Side-chain swaps in a nanobody against an OmpR family regulator

The target is a DNA-binding response regulator of the OmpR family, from Alphaproteobacteria.

Target sequence: MEKAVLILLVEDEAMIALEVQDALNEGGYAVSILTNGTDAIAALNDAEHHFAGLVTDIQLGNGPEGWDVAQRARELYPDIPVVYMSGNRAGDHNSRGVPNSVMVQKPFASAQIVTAISTLINNVSSPSTR

Starting nanobody, numbered sequentially along the chain: QVQLVESGGGMVQPGGSLRLSCAASGFTDDYGLMSWVRRAPGKGPEWVSTILIRDGNTYYADSVKGRFTISRDNAKNTLYLQMNSLKPEDTALYYCARMKSDSPYSPAEWYWGQGTQVTVSS

Folding the sequences together gives this model.
């Protein structure tokens, strides 16, 4: 691809971040990694840059959680693809998740993240409406 | 040029202590992190502990909480892992890893050391 599509990955566990980044790179994406919701929201707020998609863990330690990061992303970019990663909060996705987002429950194969984000990106590029 | 060199491994009896060091060169402060990752014989990599570069927050795998302490000496650009109450299952090759991130809008880059062996046995 001539222009790399940049995905924001918000994950505070280093091995998960590395494995997900490797899989996304193999899928043709560039990946920026942030480790907390405060930095993620600050990066999203910068009007000079934006991300083509968001992959976020739900539990991010102190500060905003992945729910909050995704909500802010959609306030700024209403159609931004969002994939959540969850260990034990999958049941909250229907009530807390932003519309047209995907939850991938841990443990997962990193290819599941790539499939989820790619499917969502393709939907934004070619929305099906009647 | 980024380099990471681990040291401080060795043999120790169960219940003993070791302190691992990771000398890092070619880095500047950024959005990154440093981690300890271990690989036991016949197993894949297991994350042990992380320290964030900007704010110094620390994180631990459940298997080491209360026994291991990650720390960093910014002046020496050195990462440490204090390992107490060592168990045979802590036997592994311990790697220092650095995720370098100069900006939240740049791809993250990962660097690894060669590893230092920790062996816990009677």
């Amino acid at each position: 691809m001539e222009k790399a599509v940049l995905i924001l990955l918000v994950e505070d566990e280093a091995m998960i971040a590395l494995e997900v980044q490797d899989a996304l790179n193999e899928g043709g994406y560039a990946v920026s990694i942030l480790t907390n919701g405060t930095d993620a929201i600050a990066a999203l707020n910068d009007a000079e840059h934006h991300f083509a998609g968001l992959v976020t863990d739900i539990q991010l330690g102190n500060g905003p959680e992945g729910w909050d990061v995704a909500q802010r992303a959609r306030e700024l970019y209403p159609d931004i693809p969002v994939v959540y990663m969850s260990g034990n909060r999958a049941g909250d996705h229907n009530s807390r998740g932003v519309p047209n987002s995907v939850m991938v429950q841990k443990p997962f194969a990193s290819a599941q993240i790539v499939t989820a984000i790619s499917t969502l990106i393709n939907n934004v590029s070619s929305p099906s409406t009647r | 040029q980024v380099q990471l060199v681990e040291s401080g491994g060795g043999m120790v009896q169960p219940g003993g202590s070791l302190r691992l060091s990771c000398a890092a060169s070619g880095f500047t402060d950024d959005y990154g992190l440093m981690s300890w990752v271990r690989r036991a014989p016949g197993k894949g990599p297991e994350w042990v502990s992380t320290i964030l570069i900007r704010d110094g927050n620390t994180y631990y795998a459940d298997s080491v909480k209360g026994r291991f302490t990650i720390s960093r000496d910014n002046a020496k650009n050195t990462l440490y892992l204090q390992m107490n109450s060592l168990k045979p299952e802590d036997t592994a090759l311990y790697y220092c890893a650095r995720m370098k991130s100069d900006s939240p809008y740049s791809p993250a880059e990962w660097y690894w050391g060669q590893g230092t062996q920790v062996t816990v046995s009677s």

All structures and binding effects here are predictions from modelled interfaces, not measurements.

1. Problem: What does the nanobody swap A108->L do to the strength of the complex? Solution: It is predicted to weaken it greatly. A108 packs against target I33, and its backbone hydrogen-bonds to target Q21 and the backbone of V31. With leucine, no reliable binding arrangement emerges, perhaps because such close backbones leave little room. The starting design remains the baseline.

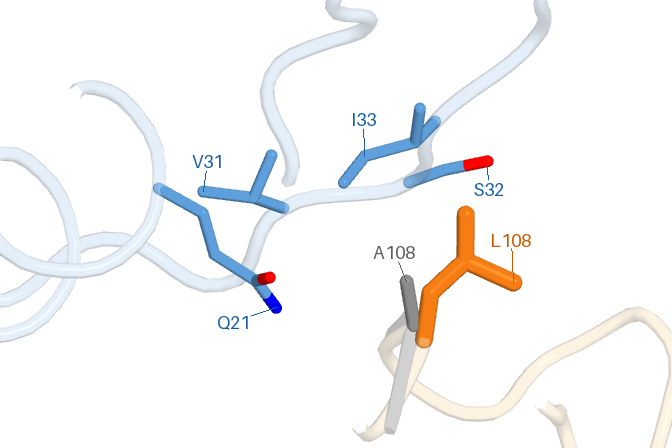
A108->L overlaid on the baseline pose, with the old side chain gray, the new one orange, and target Q21, V31, S32 and I33 blue. Dashes in these pictures mark polar contacts in a single prediction; the text follows the consensus of the predictions, so the two can differ.

2. Problem: Is P104->Y likely to hurt the interaction? Solution: Yes, it is expected to hurt badly. P104 rests against target L34 and A43, with a backbone hydrogen bond to S32. The tyrosine design cannot be placed with confidence, so contacts do not explain the loss.

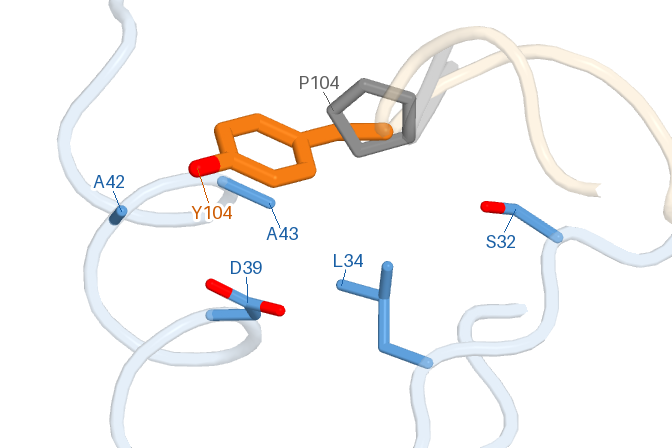
P104->Y beside target S32, L34, D39 and A43.

3. Problem: Which way do S35->L, T50->I and Y105->D shift affinity? Solution: Downward; predicted affinity drops. Y105 packs against target A43, D46, H49 and F51, hydrogen-bonding to D46 and the A43 backbone. Aspartate retains only H49 and may repel D46. The other swaps scarcely reach the target but could contribute, and binder W110 loses target A14.

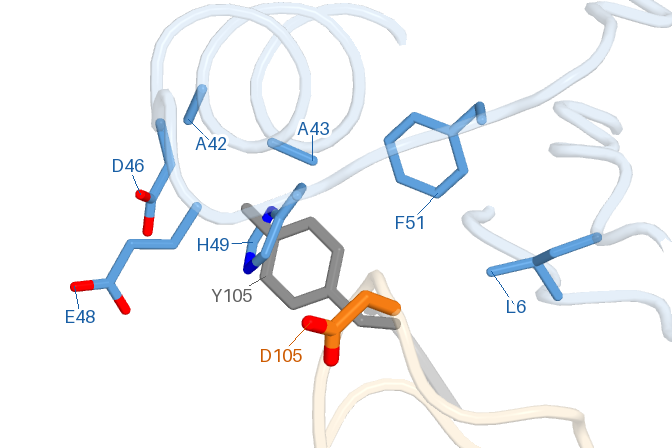
Y105->D among target A43, D46, H49 and F51.

4. Problem: Do M99->V and P104->W reduce affinity? Solution: Yes, computed affinity falls sharply. In the baseline, M99 leans on target I33, and P104 on target L34 and A43. Shortening one side chain while enlarging the other may spoil that fit, but the new contacts are uncertain.

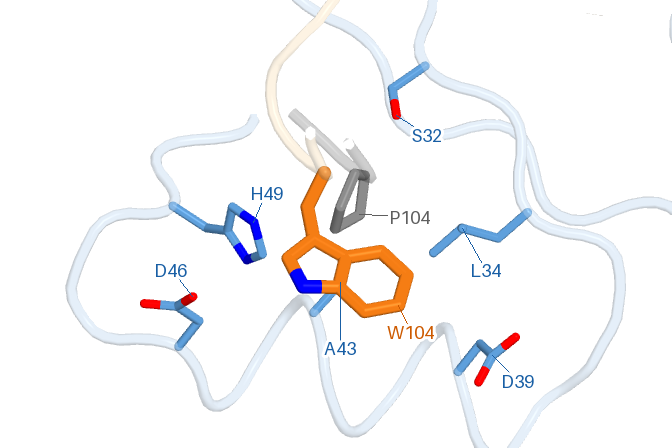
P104->W near target S32, L34, D39 and A43.

5. Problem: What do M99->Y, Y105->H and A108->S do to the complex? Solution: They greatly weaken predicted binding. The swaps alter two residues packed against target I33 and the ring that hydrogen-bonds to target D46. No dependable pose results, and no single swap can be blamed.

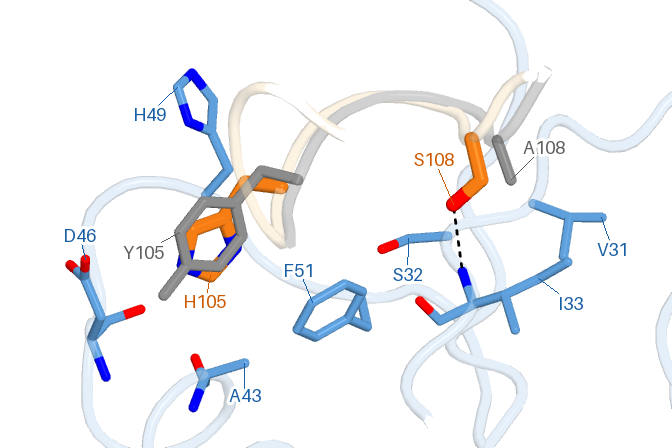
Y105->H and A108->S with target V31, I33, D46 and H49.

6. Problem: Are L52->F, A108->Y and W110->Q likely to hurt the interaction? Solution: Yes, the predicted harm is severe. L52 touches target T35, while W110 covers target A14, L18 and I33 and hydrogen-bonds to Q21. Losing that broad ring while crowding position 108 could explain why the design finds no convincing placement.

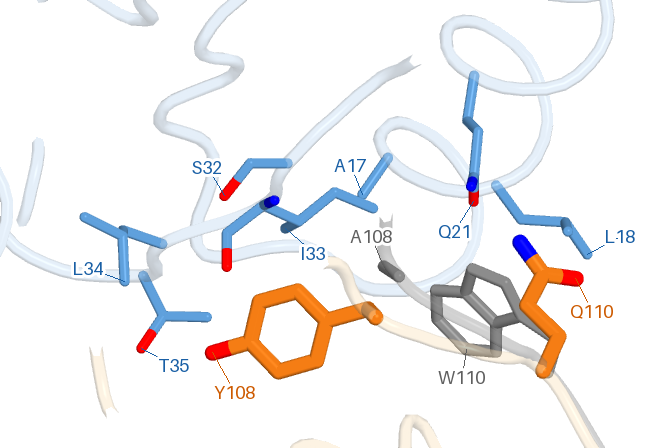
A108->Y and W110->Q overlaid on the baseline pose, near target L18, Q21 and I33.

7. Problem: In which direction do Y31->H, L52->I and Y105->P move affinity? Solution: Steeply downward, by prediction. Y31 only grazes target L34 and D39, and L52 meets target T35, so Y105 has the most contacts to lose. Proline lacks its aromatic ring and hydroxyl, a plausible cause, though the new geometry is unresolved.

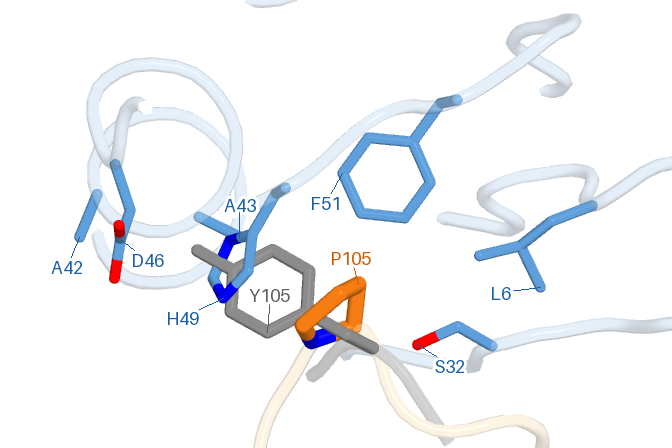
Y105->P beside target A43, D46, H49 and F51.

8. Problem: Do L33->F, S101->Q and P104->Y reduce affinity? Solution: No, they raise predicted affinity, and this design becomes the baseline. Where L33 merely brushes the target, F33 spreads across target D12, E13, A14, A17 and T35. Q101 reaches farther than serine, hydrogen-bonding to target S32 and the I33 backbone. Y104 keeps proline's contacts and adds target A42 and D39, hydrogen-bonding to the latter. Elsewhere, binder T50 gains target A14, binder Y59 hydrogen-bonds to target D12, and binder P45 loses target M15. Since P104->Y alone fares badly, its effect appears to depend on its companions.

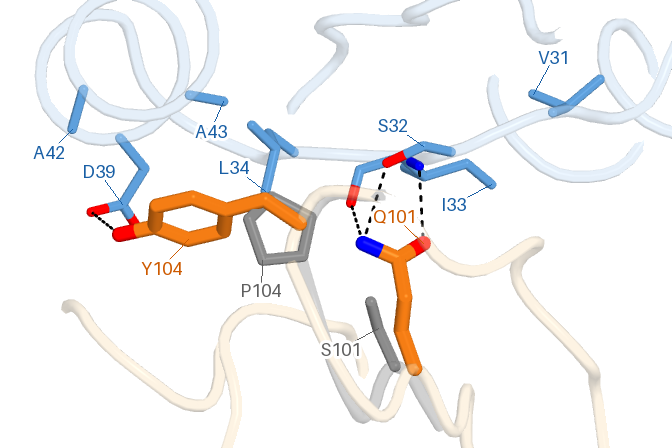
P104->Y and S101->Q with target S32, I33, L34 and D39.

9. Problem: What do I53->L and Y104->K do to the strength of the complex? Solution: They are predicted to strengthen it, and both join the baseline. Neither residue at 53 contacts the target consistently. K104 keeps the backbone bond to target S32 and packs against L34, D39 and A43. Its positive charge may suit acidic D39, although no salt bridge appears. Hydrogen bonds to target D39, D12 and the A43 backbone disappear, so contacts alone do not explain the gain.

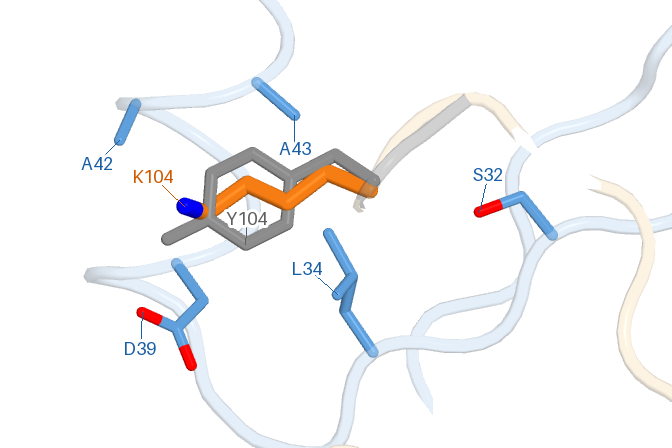
Y104->K beside target S32, L34, D39 and A43.

10. Problem: Should we expect T50->L and W110->Q to hurt the interaction? Solution: Yes, modelled binding suffers greatly. L50 still meets target A14, and Q110 keeps target L18 and Q21 while adding a hydrogen bond to D22. However, binder F33 trades target D12, E13 and A17 for L18, suggesting a rearrangement that the extra bond cannot repay.

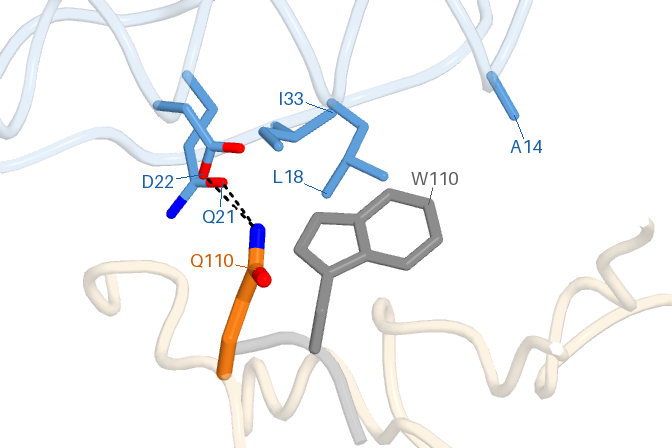
W110->Q near target L18, Q21 and D22.

11. Problem: Which way do L52->W, Y105->N and A108->V shift affinity? Solution: Downward; expected affinity drops heavily. L52 now rests on target D12, and tryptophan adds bulk there. Asparagine removes the ring lying against target H49 and F51, and branched valine may crowd target V31. Without a trustworthy pose, these remain possible causes.

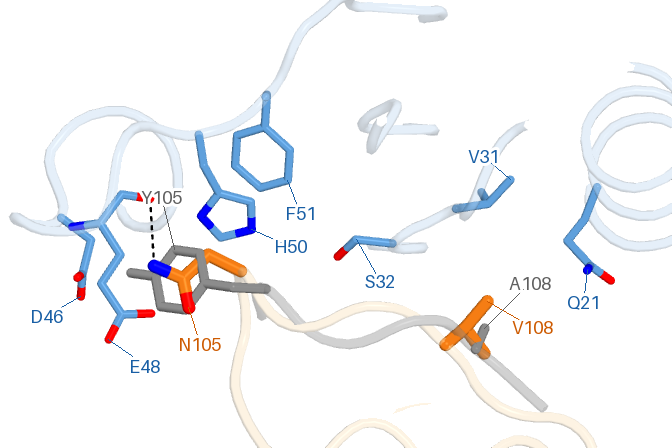
Y105->N and A108->V with target Q21, V31, D46 and F51.

12. Problem: Does Y59->T reduce affinity? Solution: No, it raises computed affinity and enters the baseline. By now Y59 only skims target D12, and threonine makes no lasting target contact. The gain belongs to this swap, but the contacts do not reveal why.

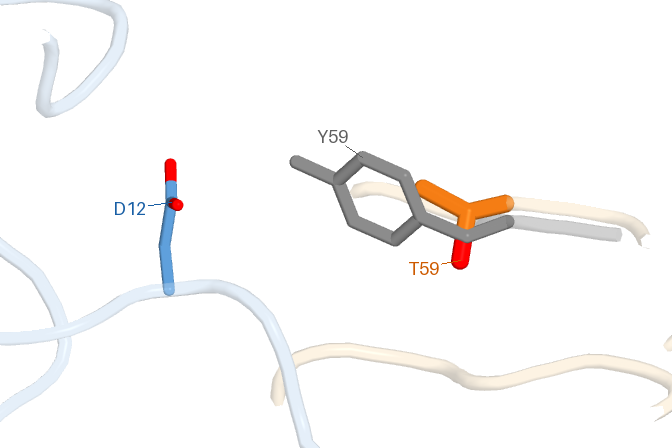
Y59->T near target D12.

13. Problem: What do Y31->F, F33->I and A108->D do to the complex? Solution: They weaken it greatly in the prediction, leaving its arrangement uncertain. Y31 packs against target L34, and F33 covers the patch around target A14. Isoleucine offers less surface there, while aspartate brings charge beside hydrophobic target I33; either could be costly.

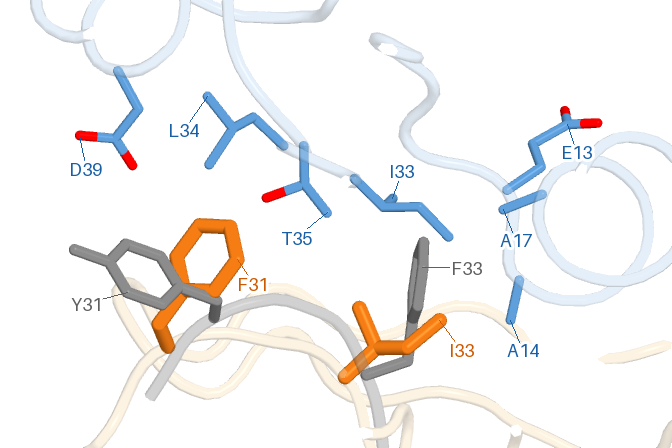
F33->I and Y31->F overlaid on the baseline pose, near target E13, A14, L34 and T35.

14. Problem: Is S35->R likely to hurt the interaction? Solution: Yes, a large loss is predicted. Serine hardly reaches target A14. Arginine extends to target L18, but binder W47 loses its baseline packing against A14 and L18, and binder W110 also loses A14. The long, charged chain seems to displace better hydrophobic partners.

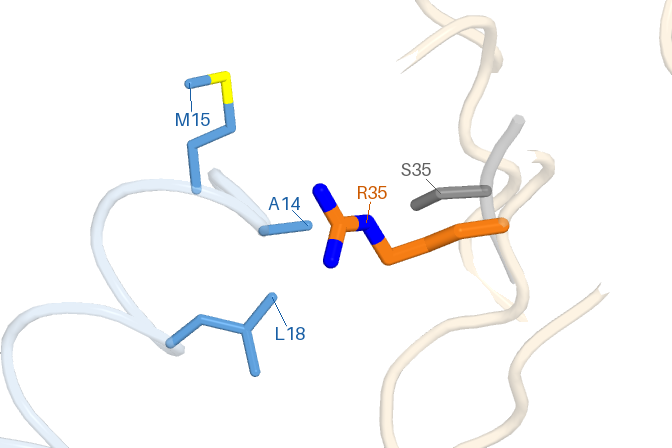
S35->R beside target A14, M15 and L18.

15. Problem: In which direction does A108->D alone move affinity? Solution: Downward; predicted affinity plunges. Alanine's backbone bonds to target Q21 and V31 and its packing against I33 give way to an ill-defined complex. Both greasy leucine and charged aspartate fare badly alone, which suggests that size is the shared problem.

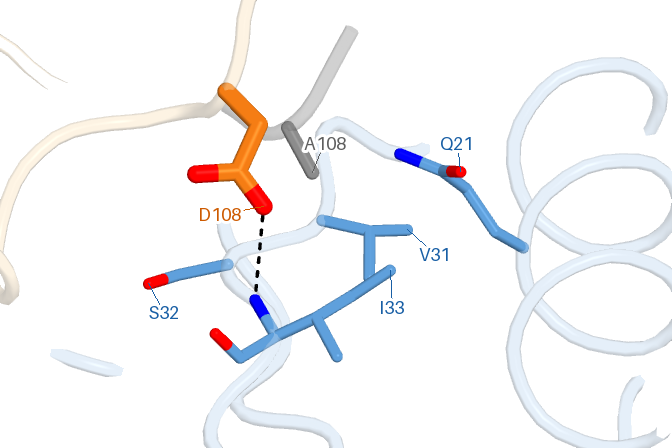
A108->D among target Q21, V31, S32 and I33.

16. Problem: Do P107->T and A108->I reduce affinity? Solution: Yes, modelled affinity is far lower, with no credible pose. P107 lies against target A30 and may stiffen the loop that pairs A108 with target V31. Crowding by isoleucine would fit the pattern at 108, though the two effects cannot be separated.

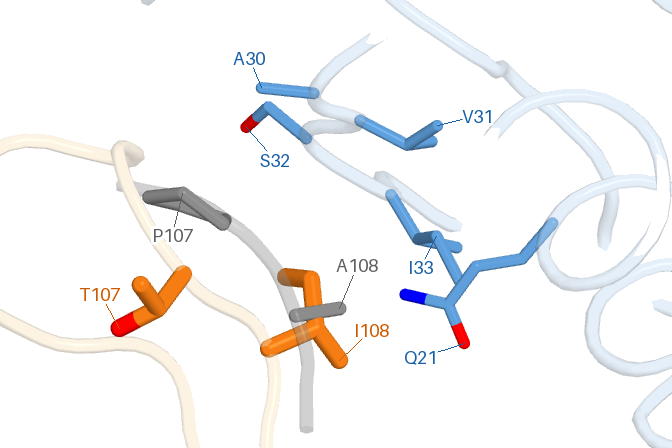
A108->I and P107->T with target Q21, A30, V31 and I33.

17. Problem: What does W110->L do to the strength of the complex? Solution: It is expected to weaken it greatly. Leucine retains target L18 but loses A14 and the hydrogen bond to Q21. Binder F33 again leaves target D12, E13 and A17 for L18, as in design 10. Tryptophan's bulk may therefore help hold F33 in place.

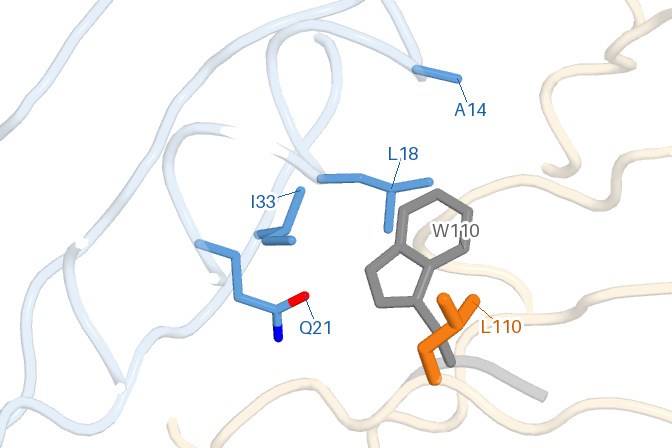
W110->L near target A14, L18 and Q21.

18. Problem: Are F33->S, L52->N and Y105->K likely to hurt the interaction? Solution: Yes, predicted binding is much poorer. Small polar residues replace the side chains packed around target D12, and lysine replaces the ring against target H49 and F51. Lost packing is a reasonable guess, but the design cannot be positioned reliably.

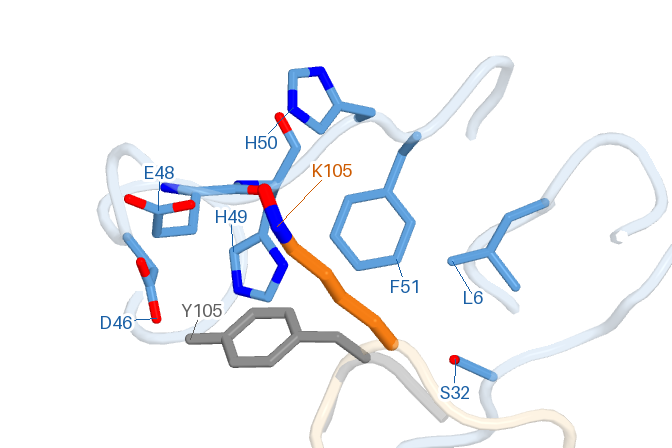
Y105->K beside target D46, H49 and F51.

The best overall is design 12, which carries L33->F, I53->L, Y59->T, S101->Q and P104->K. It is predicted to bind far better than the start, with a confidently modelled interface.

Final sequence: QVQLVESGGGMVQPGGSLRLSCAASGFTDDYGFMSWVRRAPGKGPEWVSTILLRDGNTTYADSVKGRFTISRDNAKNTLYLQMNSLKPEDTALYYCARMKQDSKYSPAEWYWGQGTQVTVSS

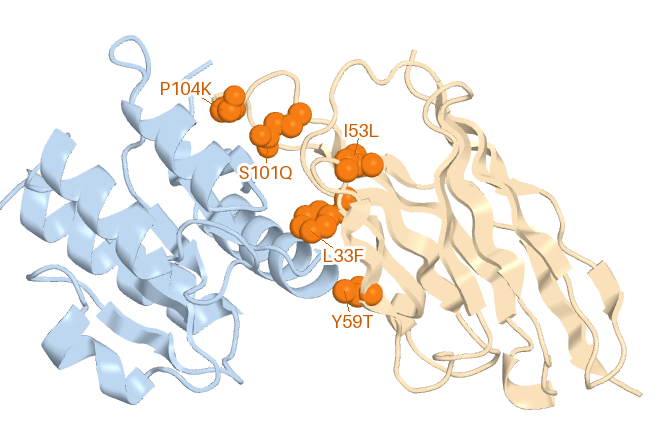
The final complex, with the target pale blue, the binder pale orange and side chains that differ from the start as orange spheres.

What, then, does this target want? In the nanobody's CDR3 loop, the predictions favor small alanine at 108, where the backbone pairs with target V31; tryptophan at 110 against target A14, L18 and Q21; and, on evidence from combined swaps, tyrosine at 105 against target D46, H49 and F51. Also favored in combination are an aromatic ring at 33 over the target's A14 patch, glutamine at 101 hydrogen-bonding to target S32 and I33, and lysine at 104 near target D39. Threonine is preferred to tyrosine at 59. Binder W47's packing and binder R54's salt bridge to D39 also support the modelled interface, though neither is tested. The predictions argue against enlarging 108, placing arginine at 35, or giving up the rings at 33, 105 and 110.